# Reading a Nanobody Interface on the Toxin RelE

The target is RelE, the toxin of a bacterial toxin–antitoxin pair, here from an Acidobacteriota species; the sequence may be one domain of it.

Target: MRVVCPPNFVREALAQEGPVRDGLSKMLRIASDLSFADLLKHQGVHLEKLTGKTDPVTKKPLYSLRATRAARVIALVDGDTLVLLTVVSDHDKAYK

The site combines a helix carrying Pro7, Asn8 and Arg11 with strands that offer greasy residues such as Val4, Ile74, Leu76, Val83 and Leu85. Charge is scattered around them: Lys60 and Arg11 are positive, Asp55 and Asp78 negative.

The binder is a nanobody, which grips mainly through three loops, CDR1, CDR2 and CDR3. Its residues are numbered sequentially along the chain.

Starting nanobody: QVQLQESGGGLVQPGGSLRLSCAASGRISSDDSMSWFRQAPGKEREFVATAFGGGAGTFYADSVQGRFTVSRDNAKNTVYLQMNSLKPEDTAVYYCAIGDGLFYGSPPLYWGQGTQVTVSS

This is the structural model for those sequences.
């Protein structure tokens, strides 16, 4: 997919500890190499639509991707474009 | 502390084109996102397009994808919206907006006064 990393997401990613940064780097490489359909099947990245969750500004459905066992990325998807919004832990899920 | 001035609105026939401009003055960063929104009569303001900061790319509402192109000139602190294949449903006041945070729970910090676009048959 075409991966968009806005500057606020880059700042959040760089603020993470080393293991999470390494997980984000691996996730980004995989997402860049695969189509949307192939990402949905990828067990490690585990691209998942967040049922009933939309971005309040764009009204688009929210998705999550796994960076590590405990860290996820919230994203927007539009065609072949993946826009990365924020990094969350499982206990700090942004959609709560 | 940031002032936004939109221009380029007007009356156009269906299928026509317009180019909107928005010049920002005051303190803005090239890392700030510059976006377009619109509000038709009796409707809520809706997202149109964004040019992400730091050259990170662009993003469009479904209703304008493939017809509108957002671009920016950081040296002039100006965002543009090229609107092609205009339809009557594109009739609205178009607003320029600037924000550090992006769409996820972070509304724009600064708004322009808007420019009217009217597409009439």
């Amino acid at each position: 997919m075409r991966v968009v990393c806005p500057p606020n997401f880059v700042r959040e990613a760089l603020a993470q500890e080393g293991p999470v940064r390494d997980g984000l780097s691996k996730m980004l490489r995989i997402a860049s190499d695969l189509s949307f359909a192939d990402l949905l099947k990828h067990q490690g990245v585990h691209l998942e639509k967040l049922t009933g969750k939309t971005d309040p500004v764009t009204k688009k459905p929210l998705y999550s991707l796994r960076a590590t066992r405990a860290a996820r990325v919230i994203a927007l998807v539009d065609g072949d474009t993946l826009v990365l919004l924020t990094v969350v832990s499982d206990h700090d899920k942004a959609y709560k | 502390q940031v002032q936004l001035q939109e221009s380029g609105g007007g009356l156009v026939q269906p299928g026509g084109s317009l180019r909107l401009s928005c010049a920002a003055s005051g303190r803005i960063s090239s890392d700030d996102s510059m976006s377009w929104f619109r509000q038709a009569p009796g409707k809520e303001r809706e997202f149109v397009a964004t040019a992400f900061g730091g050259g990170a790319g662009t993003f469009y509402a479904d209703s304008v994808q493939g017809r509108f192109t957002v671009s920016r000139d950081n040296a002039k602190n100006t965002v543009y919206l090229q609107m092609n294949s205009l339809k009557p449903e594109d009739t609205a006041v178009y607003y320029c907006a600037i924000g550090d945070g992006l769409f996820y729970g972070s509304p724009p910090l600064y708004w322009g006064q808007g420019t009217q676009v009217t597409v009439s048959s």

Each design below makes its swaps on the current lead, and replaces it only if it is predicted to bind better. Structures and outcomes alike are computed, taken from a model's view of the interface; nothing here has been measured.

## 1. D31M, T58V and L102V

Could I trouble you to assess whether D31M in CDR1, T58V in CDR2 and L102V in CDR3 together turn the starting nanobody into a better or a worse binder?

A much worse binder, by prediction, so the starting design remains the current lead. There, Asp31 rests on the target's Pro7, the backbone of Thr58 hydrogen-bonds to the target's Arg2, and Leu102 has no steady contact. With the swaps, the model settles on no reliable placement, so the contacts cannot say which change does the harm.

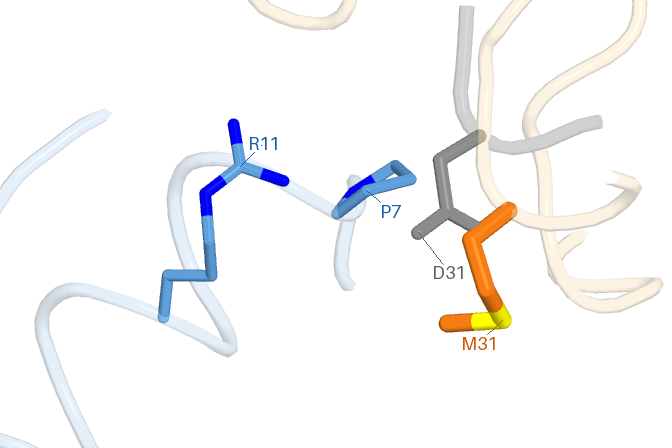
Close-up of D31M, with the old side chain in gray, the new one in orange and the target's Pro7 and Arg11 in blue. In every panel, a dashed line is a polar contact in that particular model; the text goes by what most predictions agree on, which may be fewer bonds.

## 2. G57A and L102G

What is the likely effect of G57A in CDR2 with L102G in CDR3?

Likely a gain in binding, and this design becomes the current lead. Gly57 only grazes the target's Arg2, whereas Ala57 sits against Thr81. Gly102, like Leu102 before it, makes little contact. The whole pose shifts: Phe52 trades Val4 and Pro6 for Leu76, and Phe59 adds Val77. Alanine's small side chain may help by giving position 57 something to pack with, but the two swaps are not separated.

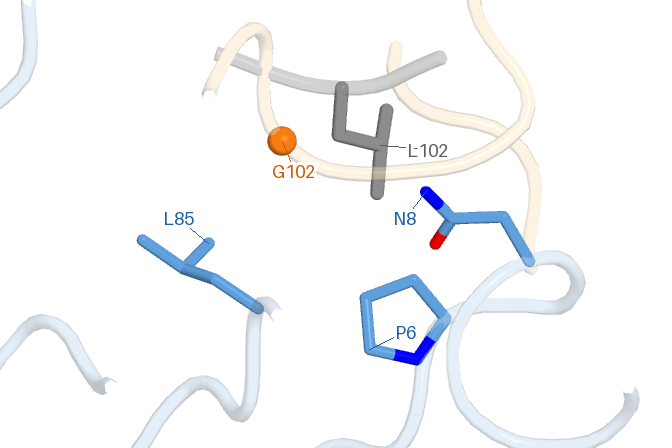
Close-up of L102G, with the target's Pro6, Asn8 and Leu85.

## 3. F52D and F103G

Tell me if F52D in CDR2 and F103G in CDR3 compromise binding.

Yes, severely, according to the model; the current lead stands. Phe52 packs on the target's Leu76 and Val83, while Phe103 merely skims Asp55. The variant has no trustworthy pose to inspect. A plausible reason is that aspartate puts a charge where the surroundings are greasy, though the loss of Phe103 could contribute too.

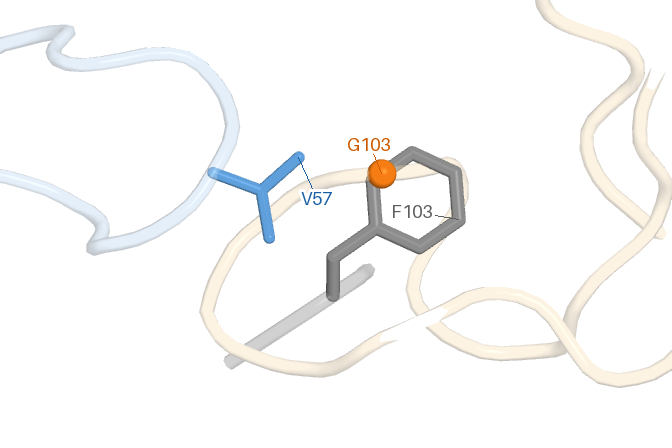
Close-up of F103G, the variant laid onto the earlier design's pose, with the target's Val57.

## 4. A56K and G105Y

Do A56K in CDR2 and G105Y in CDR3 make a better or a worse binder?

A far better one, by prediction, and the current lead passes to this design. Ala56 only brushes the target, but Lys56 lies along Arg2 and Val4. Gly105 has little to offer beside Pro56; Tyr105 packs on Leu85 and Thr86. Nearby, Phe103 gains Thr58. Larger side chains probably bury more surface at both positions, but the pair shares the credit.

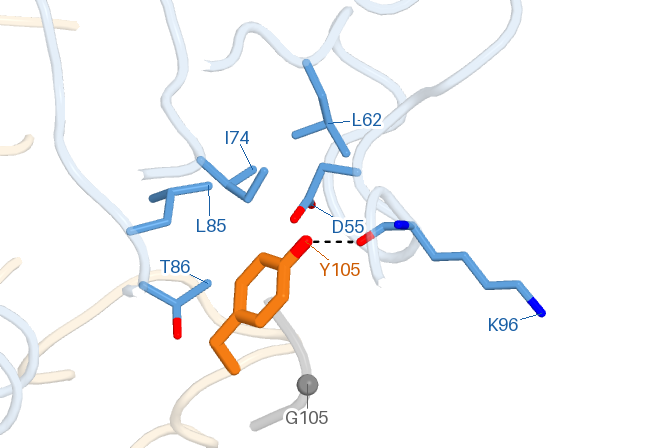
Close-up of G105Y, with the target's Asp55, Leu62, Ile74, Leu85, Thr86 and Lys96.

## 5. T58N, F103T and Y105L

What is the likely effect of T58N in CDR2 with F103T and Y105L in CDR3?

Likely a large loss in binding, so the current lead keeps its place. Thr58's backbone hydrogen bond to the target's Asp78 disappears. Thr103 holds on to Val57 but not Thr58, and Leu105 gives up Leu85, scarcely reaching Thr86. Losing two aromatic rings likely thins the packing, though the cost cannot be divided among the three swaps.

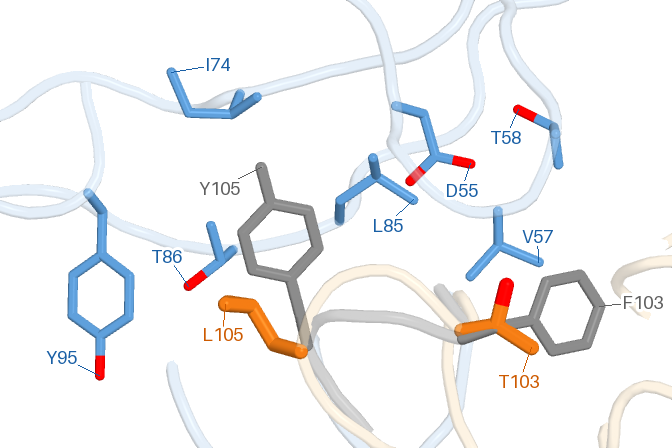
Close-up of Y105L and F103T, with the target's Asp55, Val57, Thr58, Ile74, Leu85, Thr86 and Tyr95.

## 6. D32Y, Y105R and P108F

Tell me if D32Y in CDR1, with Y105R and P108F in CDR3, compromises binding.

It doesn't; binding is predicted to strengthen, and this becomes the current lead. Tyr32 now packs on the target's Pro7, which Asp32 only skirted, and Phe108 finds Val57 where Pro108 had no steady partner. Arg105 exchanges Tyr105's packing for a hydrogen bond to Asn8, despite sitting near the like-charged Arg11. Phe103 moves onto Leu62 and Ile74. The new aromatic contacts probably help, but no single swap can claim the gain.

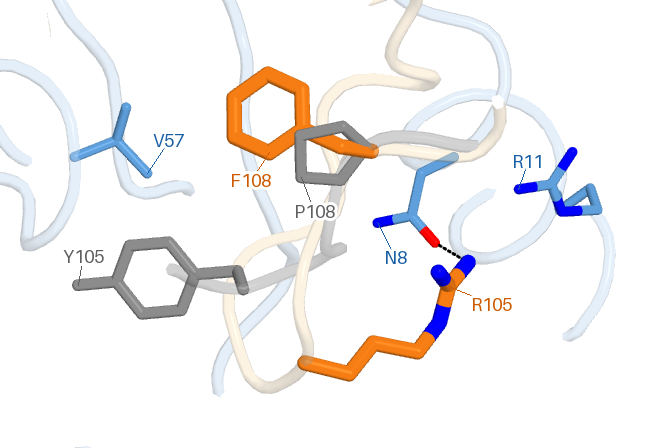
Close-up of Y105R and P108F, the old binder laid onto the new pose, with the target's Asn8, Arg11 and Val57.

## 7. K56G and F103L

Would K56G in CDR2 and F103L in CDR3 give a better or a worse binder?

A much worse one, the model expects, and the current lead is unchanged. Lys56 packs on the target's Arg2 and Val4 and hydrogen-bonds to Thr81 through its backbone; Gly56 hardly meets Arg2. Leu103 leaves Leu62, Ile74, Leu85 and Thr86 for Val57 and Thr58. The pose shifts as well. Glycine has no side chain to replace lysine's reach, a likely part of the loss.

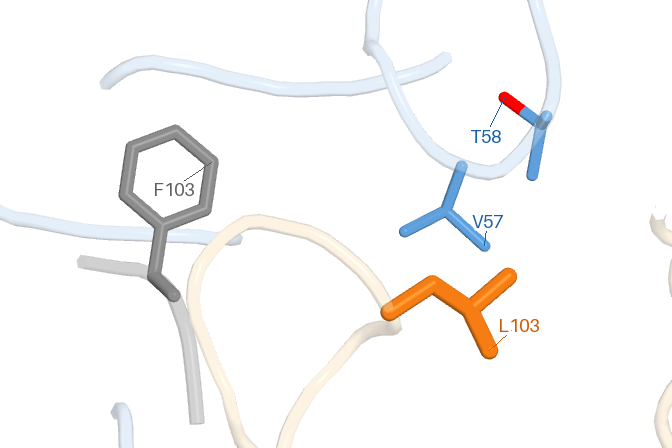
Close-up of F103L, the old binder laid onto the new pose, with the target's Val57 and Thr58.

## 8. F59S, F103N and F108W

What is the likely effect of F59S in CDR2 with F103N and F108W in CDR3?

Likely a heavy loss in binding; the current lead holds. Phe59 packs across the target's Thr58, Lys60, Leu76, Val77, Asp78 and Val83, Phe103 covers the patch around Ile74 and Leu85, and Phe108 touches Val57. The variant's pose is too uncertain to read. Small or polar side chains at 59 and 103 probably cannot fill those greasy areas; the effect of Trp108 stays unknown.

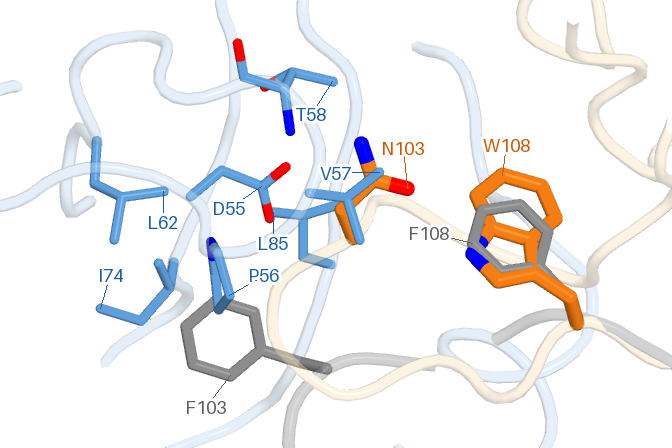
Close-up of F103N and F108W, the variant laid onto the earlier design's pose, with the target's Asp55, Pro56, Val57, Thr58, Leu62, Ile74 and Leu85.

## 9. D31N and G102S

Tell me if D31N in CDR1 and G102S in CDR3 compromise binding.

Yes, binding is predicted to be compromised, though not drastically, and the current lead stays. Asn31 keeps Asp31's contact with the target's Pro7, and Ser102 even packs on Asn8. Elsewhere, however, Phe103 loses Ile74 and Thr86, and Arg105 loses its hydrogen bond to Asn8. The added bulk of serine may disturb CDR3, but the pair leaves this unproven.

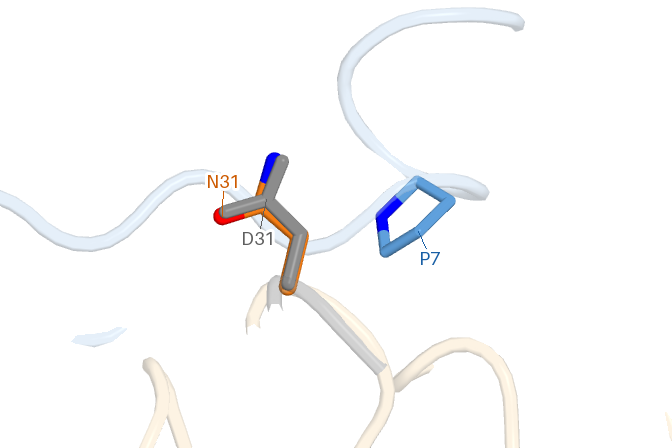
Close-up of D31N, with the target's Pro7.

## 10. F59H and G101H

Is the nanobody a better or a worse binder with F59H in CDR2 and G101H in CDR3?

Far worse, by prediction, so the current lead remains. Phe59 has its broad packing around the target's Leu76 and Val83, while Gly101 passes close to Pro6, Asn8 and Leu85 without settling on them. No dependable pose emerges for the variant. Histidine is aromatic but more polar than phenylalanine, which may suit this greasy surface poorly.

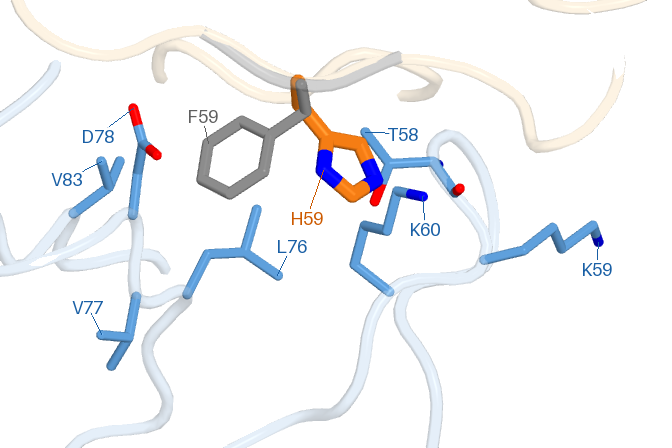
Close-up of F59H, the variant laid onto the earlier design's pose, with the target's Thr58, Lys59, Lys60, Leu76, Val77, Asp78 and Val83.

## 11. Y32D and D100E

What is the likely effect of Y32D in CDR1 with D100E in CDR3?

Likely a large loss in binding, leaving the current lead in place. Tyr32 packs on the target's Pro7. Asp100 forms a salt bridge with Arg11, packs on Asn8 and shares a backbone-to-backbone hydrogen bond with it. The variant's placement is unresolved. Glutamate keeps the charge, so its extra length is a possible culprit, as is the lost tyrosine ring.

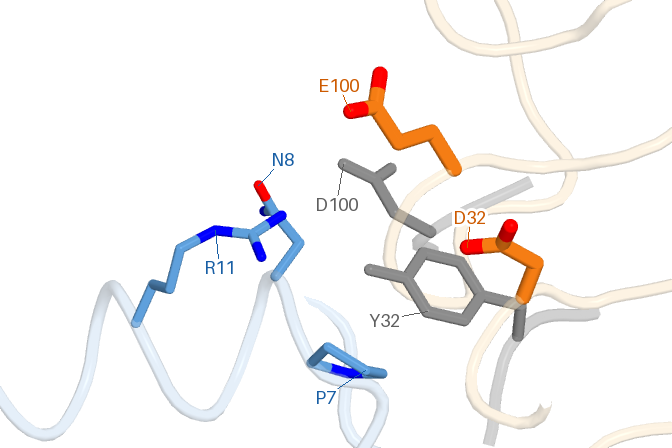
Close-up of D100E and Y32D, with the target's Pro7, Asn8 and Arg11.

## 12. K56G and D100E

Tell me if K56G in CDR2 and D100E in CDR3 compromise binding.

Yes, badly, in the model's estimate; the current lead is kept. Glu100 retains the salt bridge to the target's Arg11 but forfeits both links to Asn8, packing on Pro7 instead. Gly56 loses Lys56's hold on Val4 and Thr81. The pose shifts, and Asp31 and Tyr32 come away from Pro7. Charge alone seems insufficient at position 100, though Gly56 may share the blame.

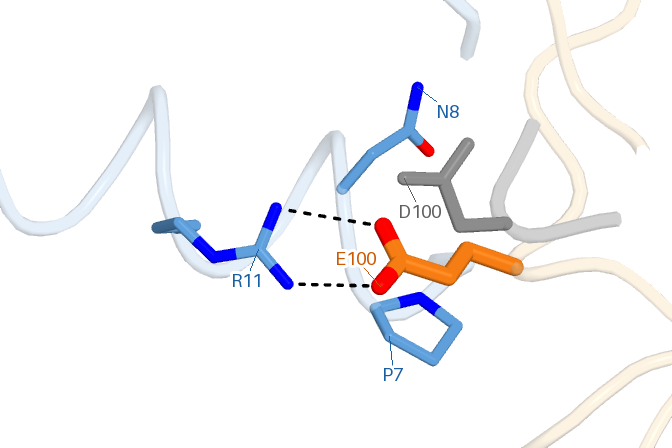
Close-up of D100E, with the target's Pro7, Asn8 and Arg11.

## 13. D100E and F103L

Do D100E and F103L, both in CDR3, produce a better or a worse binder?

A much worse binder is predicted, and the current lead survives. Glu100 again keeps its salt bridge with the target's Arg11 while losing Asn8. Leu103 holds Leu85 but drops Leu62, Ile74 and Thr86, and Arg105's hydrogen bond to Asn8 goes too. Leucine, smaller and without a ring, probably covers less of the patch than phenylalanine.

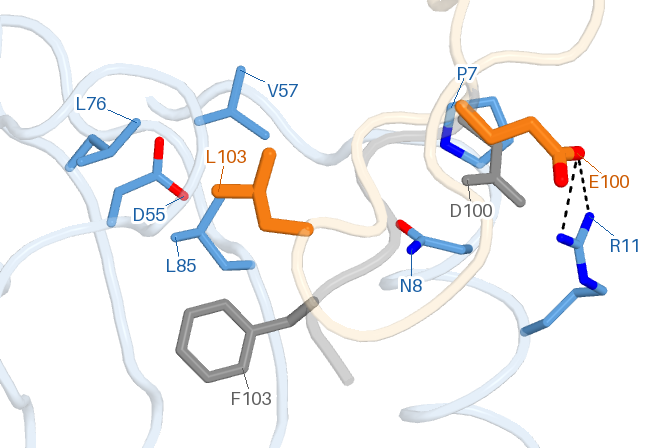
Close-up of F103L and D100E, with the target's Pro7, Asn8, Arg11, Asp55, Val57, Leu76 and Leu85.

## 14. F52W and R105K

What is the likely effect of F52W in CDR2 with R105K in CDR3?

Likely a large loss in binding, so the current lead carries on. Trp52 keeps the target's Pro6 and Val83 but trades Leu76 for Val4. Lys105 loses Arg105's hydrogen bond to Asn8, and Lys56 lets go of Val4 and Thr81. The larger tryptophan may crowd its neighbors, while Lys105 shows that positive charge by itself does not preserve the arginine's contact.

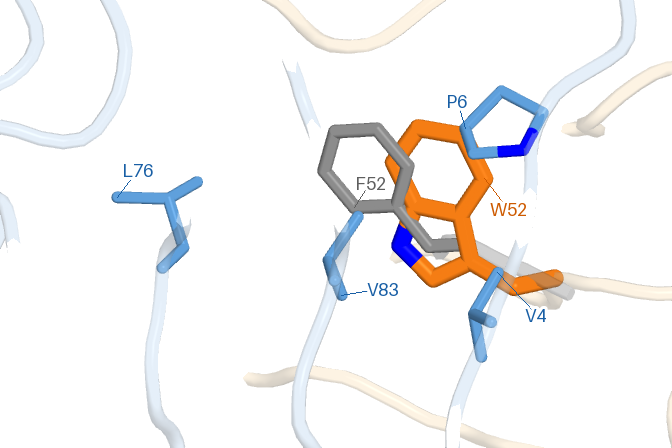
Close-up of F52W, with the target's Val4, Pro6, Leu76 and Val83.

## 15. T58S and F59W

Tell me if T58S and F59W, neighbors in CDR2, compromise binding.

Yes, strongly, by prediction, and the current lead does not change. Trp59 keeps nearly all of Phe59's packing, giving up only the target's Thr58. Ser58, though, loses the backbone hydrogen bond to Asp78, and the pose shifts, costing Phe52 its contact with Pro6 and Lys56 its contact with Arg2. The contacts at position 59 do not by themselves explain so large a drop.

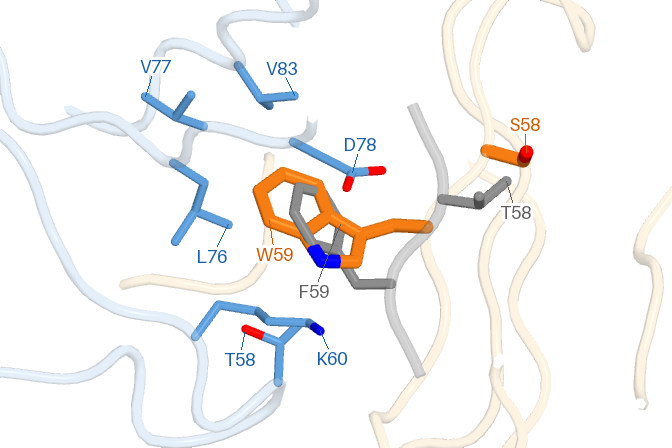
Close-up of F59W and T58S, with the target's Thr58, Lys60, Leu76, Val77, Asp78 and Val83.

## 16. D100E and G101E

Do D100E and G101E, side by side in CDR3, make a better or a worse binder?

A far worse one, the model predicts; the current lead stays put. Glu101 packs on the target's Asn8, but Glu100 now only skims Pro7, without the salt bridge to Arg11 or the backbone bond to Asn8. The pose shifts, and Asp31 leaves Pro7. The added bulk and charge at 101 may help displace residue 100, though both changed together.

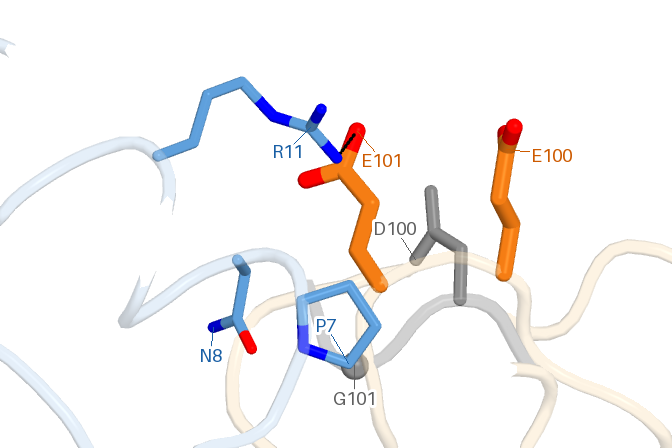
Close-up of D100E and G101E, the old binder laid onto the new pose, with the target's Pro7, Asn8 and Arg11.

## 17. F59L and Y104D

What is the likely effect of F59L in CDR2 with Y104D in CDR3?

Likely a loss in binding, clear but not extreme, so the current lead stands. Leu59 keeps the target's Thr58, Lys60 and Asp78 but misses Leu76, Val77 and Val83. Asp104 swaps Thr86 for Pro56. The pose shifts, and Lys56 loses Arg2 and Val4. Leucine is greasy yet smaller than phenylalanine, which may explain the narrower coverage.

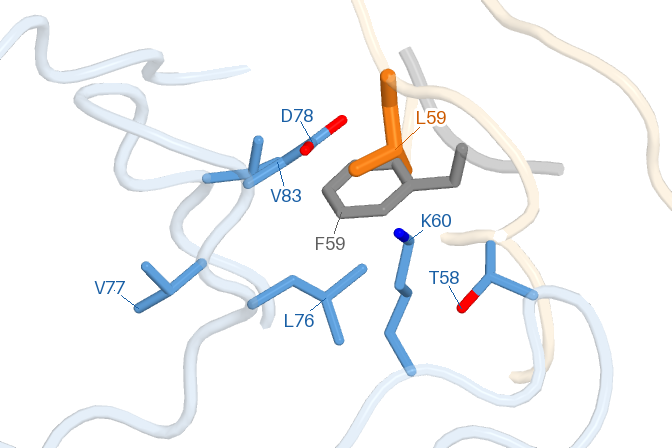
Close-up of F59L, with the target's Thr58, Lys60, Leu76, Val77, Asp78 and Val83.

## 18. F52L, A57R and F59Q

Tell me if F52L, A57R and F59Q, all in CDR2, compromise binding.

Yes, profoundly, according to the prediction, and the current lead is retained. Phe52 packs on the target's Pro6, Leu76 and Val83, Ala57 on Thr81, and Phe59 on the wide strand surface beside them. The variant gives no reliable pose. Polar Gln59 is a likely liability on that surface, but large, charged Arg57 could be just as costly.

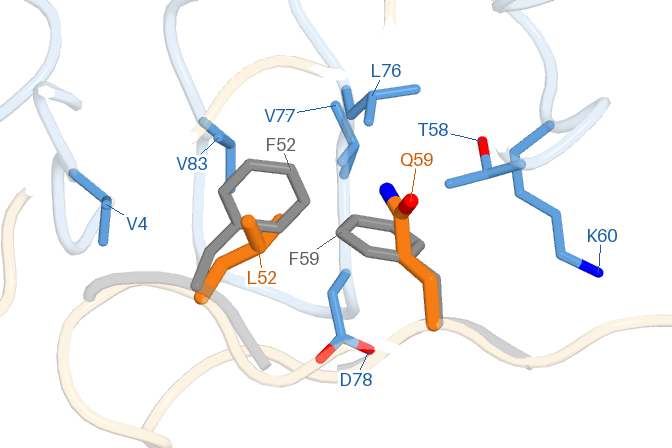
Close-up of F59Q and F52L, the variant laid onto the earlier design's pose, with the target's Val4, Thr58, Lys60, Leu76, Val77, Asp78 and Val83.

## 19. D31Y and F108D

Would D31Y in CDR1 and F108D in CDR3 yield a better or a worse binder?

A much worse binder, by the model's reckoning, so the current lead is not replaced. Asp31 packs on the target's Pro7, and Phe108 on Val57. Neither replacement can be placed with confidence. Aspartate at 108 probably loses the greasy contact with Val57, but how much Tyr31 matters is unclear.

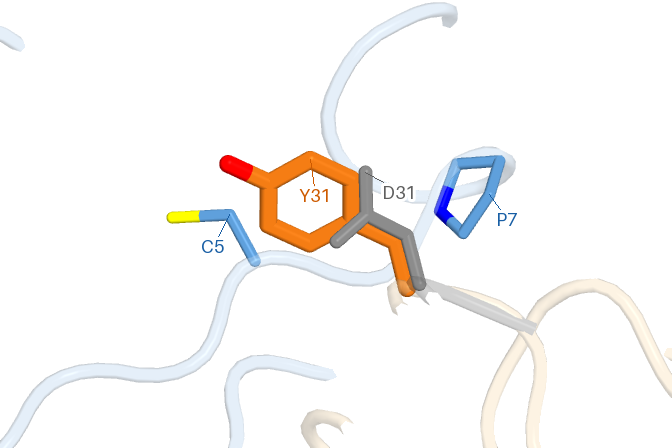
Close-up of D31Y, with the target's Cys5 and Pro7.

## What this target wants from a binder

The overall best is the design from section 6, predicted to bind far better than the start. It carries D32Y, A56K, G57A, L102G, G105R and P108F.

Final design: QVQLQESGGGLVQPGGSLRLSCAASGRISSDYSMSWFRQAPGKEREFVATAFGGGKATFYADSVQGRFTVSRDNAKNTVYLQMNSLKPEDTAVYYCAIGDGGFYRSPFLYWGQGTQVTVSS

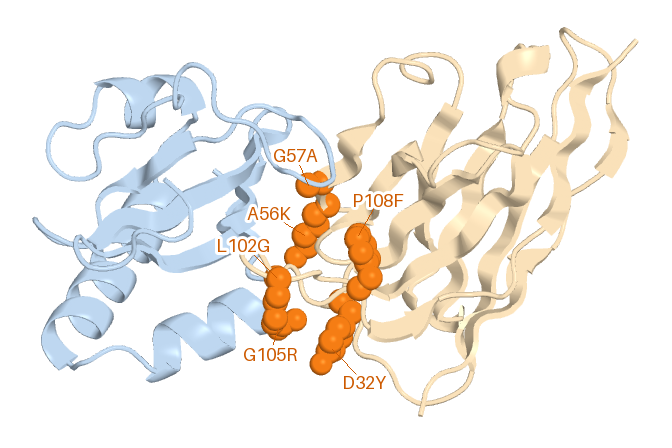
The whole final complex, target in pale blue and binder in pale orange, with side chains that differ from the start as orange spheres.

The predictions favor large aromatic side chains over the target's greasy strands. Phe59 and Phe103 carry most of that packing, with Phe52 beside them, and every replacement tried at these positions came with a predicted loss. Even Trp59, which kept most contacts, sat in a losing design, so size alone is no guarantee.

At the helix, the predictions favor Asp100, which pairs charge with Arg11 and also holds Asn8. Glutamate there always accompanied a large loss, even where the salt bridge survived. Tyr32 and Asp31 suit Pro7, and Arg105 can reach Asn8, where lysine did not.

Around the edges, they favor a long lysine at 56, a small alanine at 57, threonine at 58 for its backbone bond to Asp78, and phenylalanine at 108 against Val57. Glycine looks safest at 101 and 102.

What to avoid, then, is polar or shrunken side chains on the greasy patch, and added bulk or charge in the tight stretch of CDR3. Since swaps always came in groups, each of these lessons is a lean rather than a proof.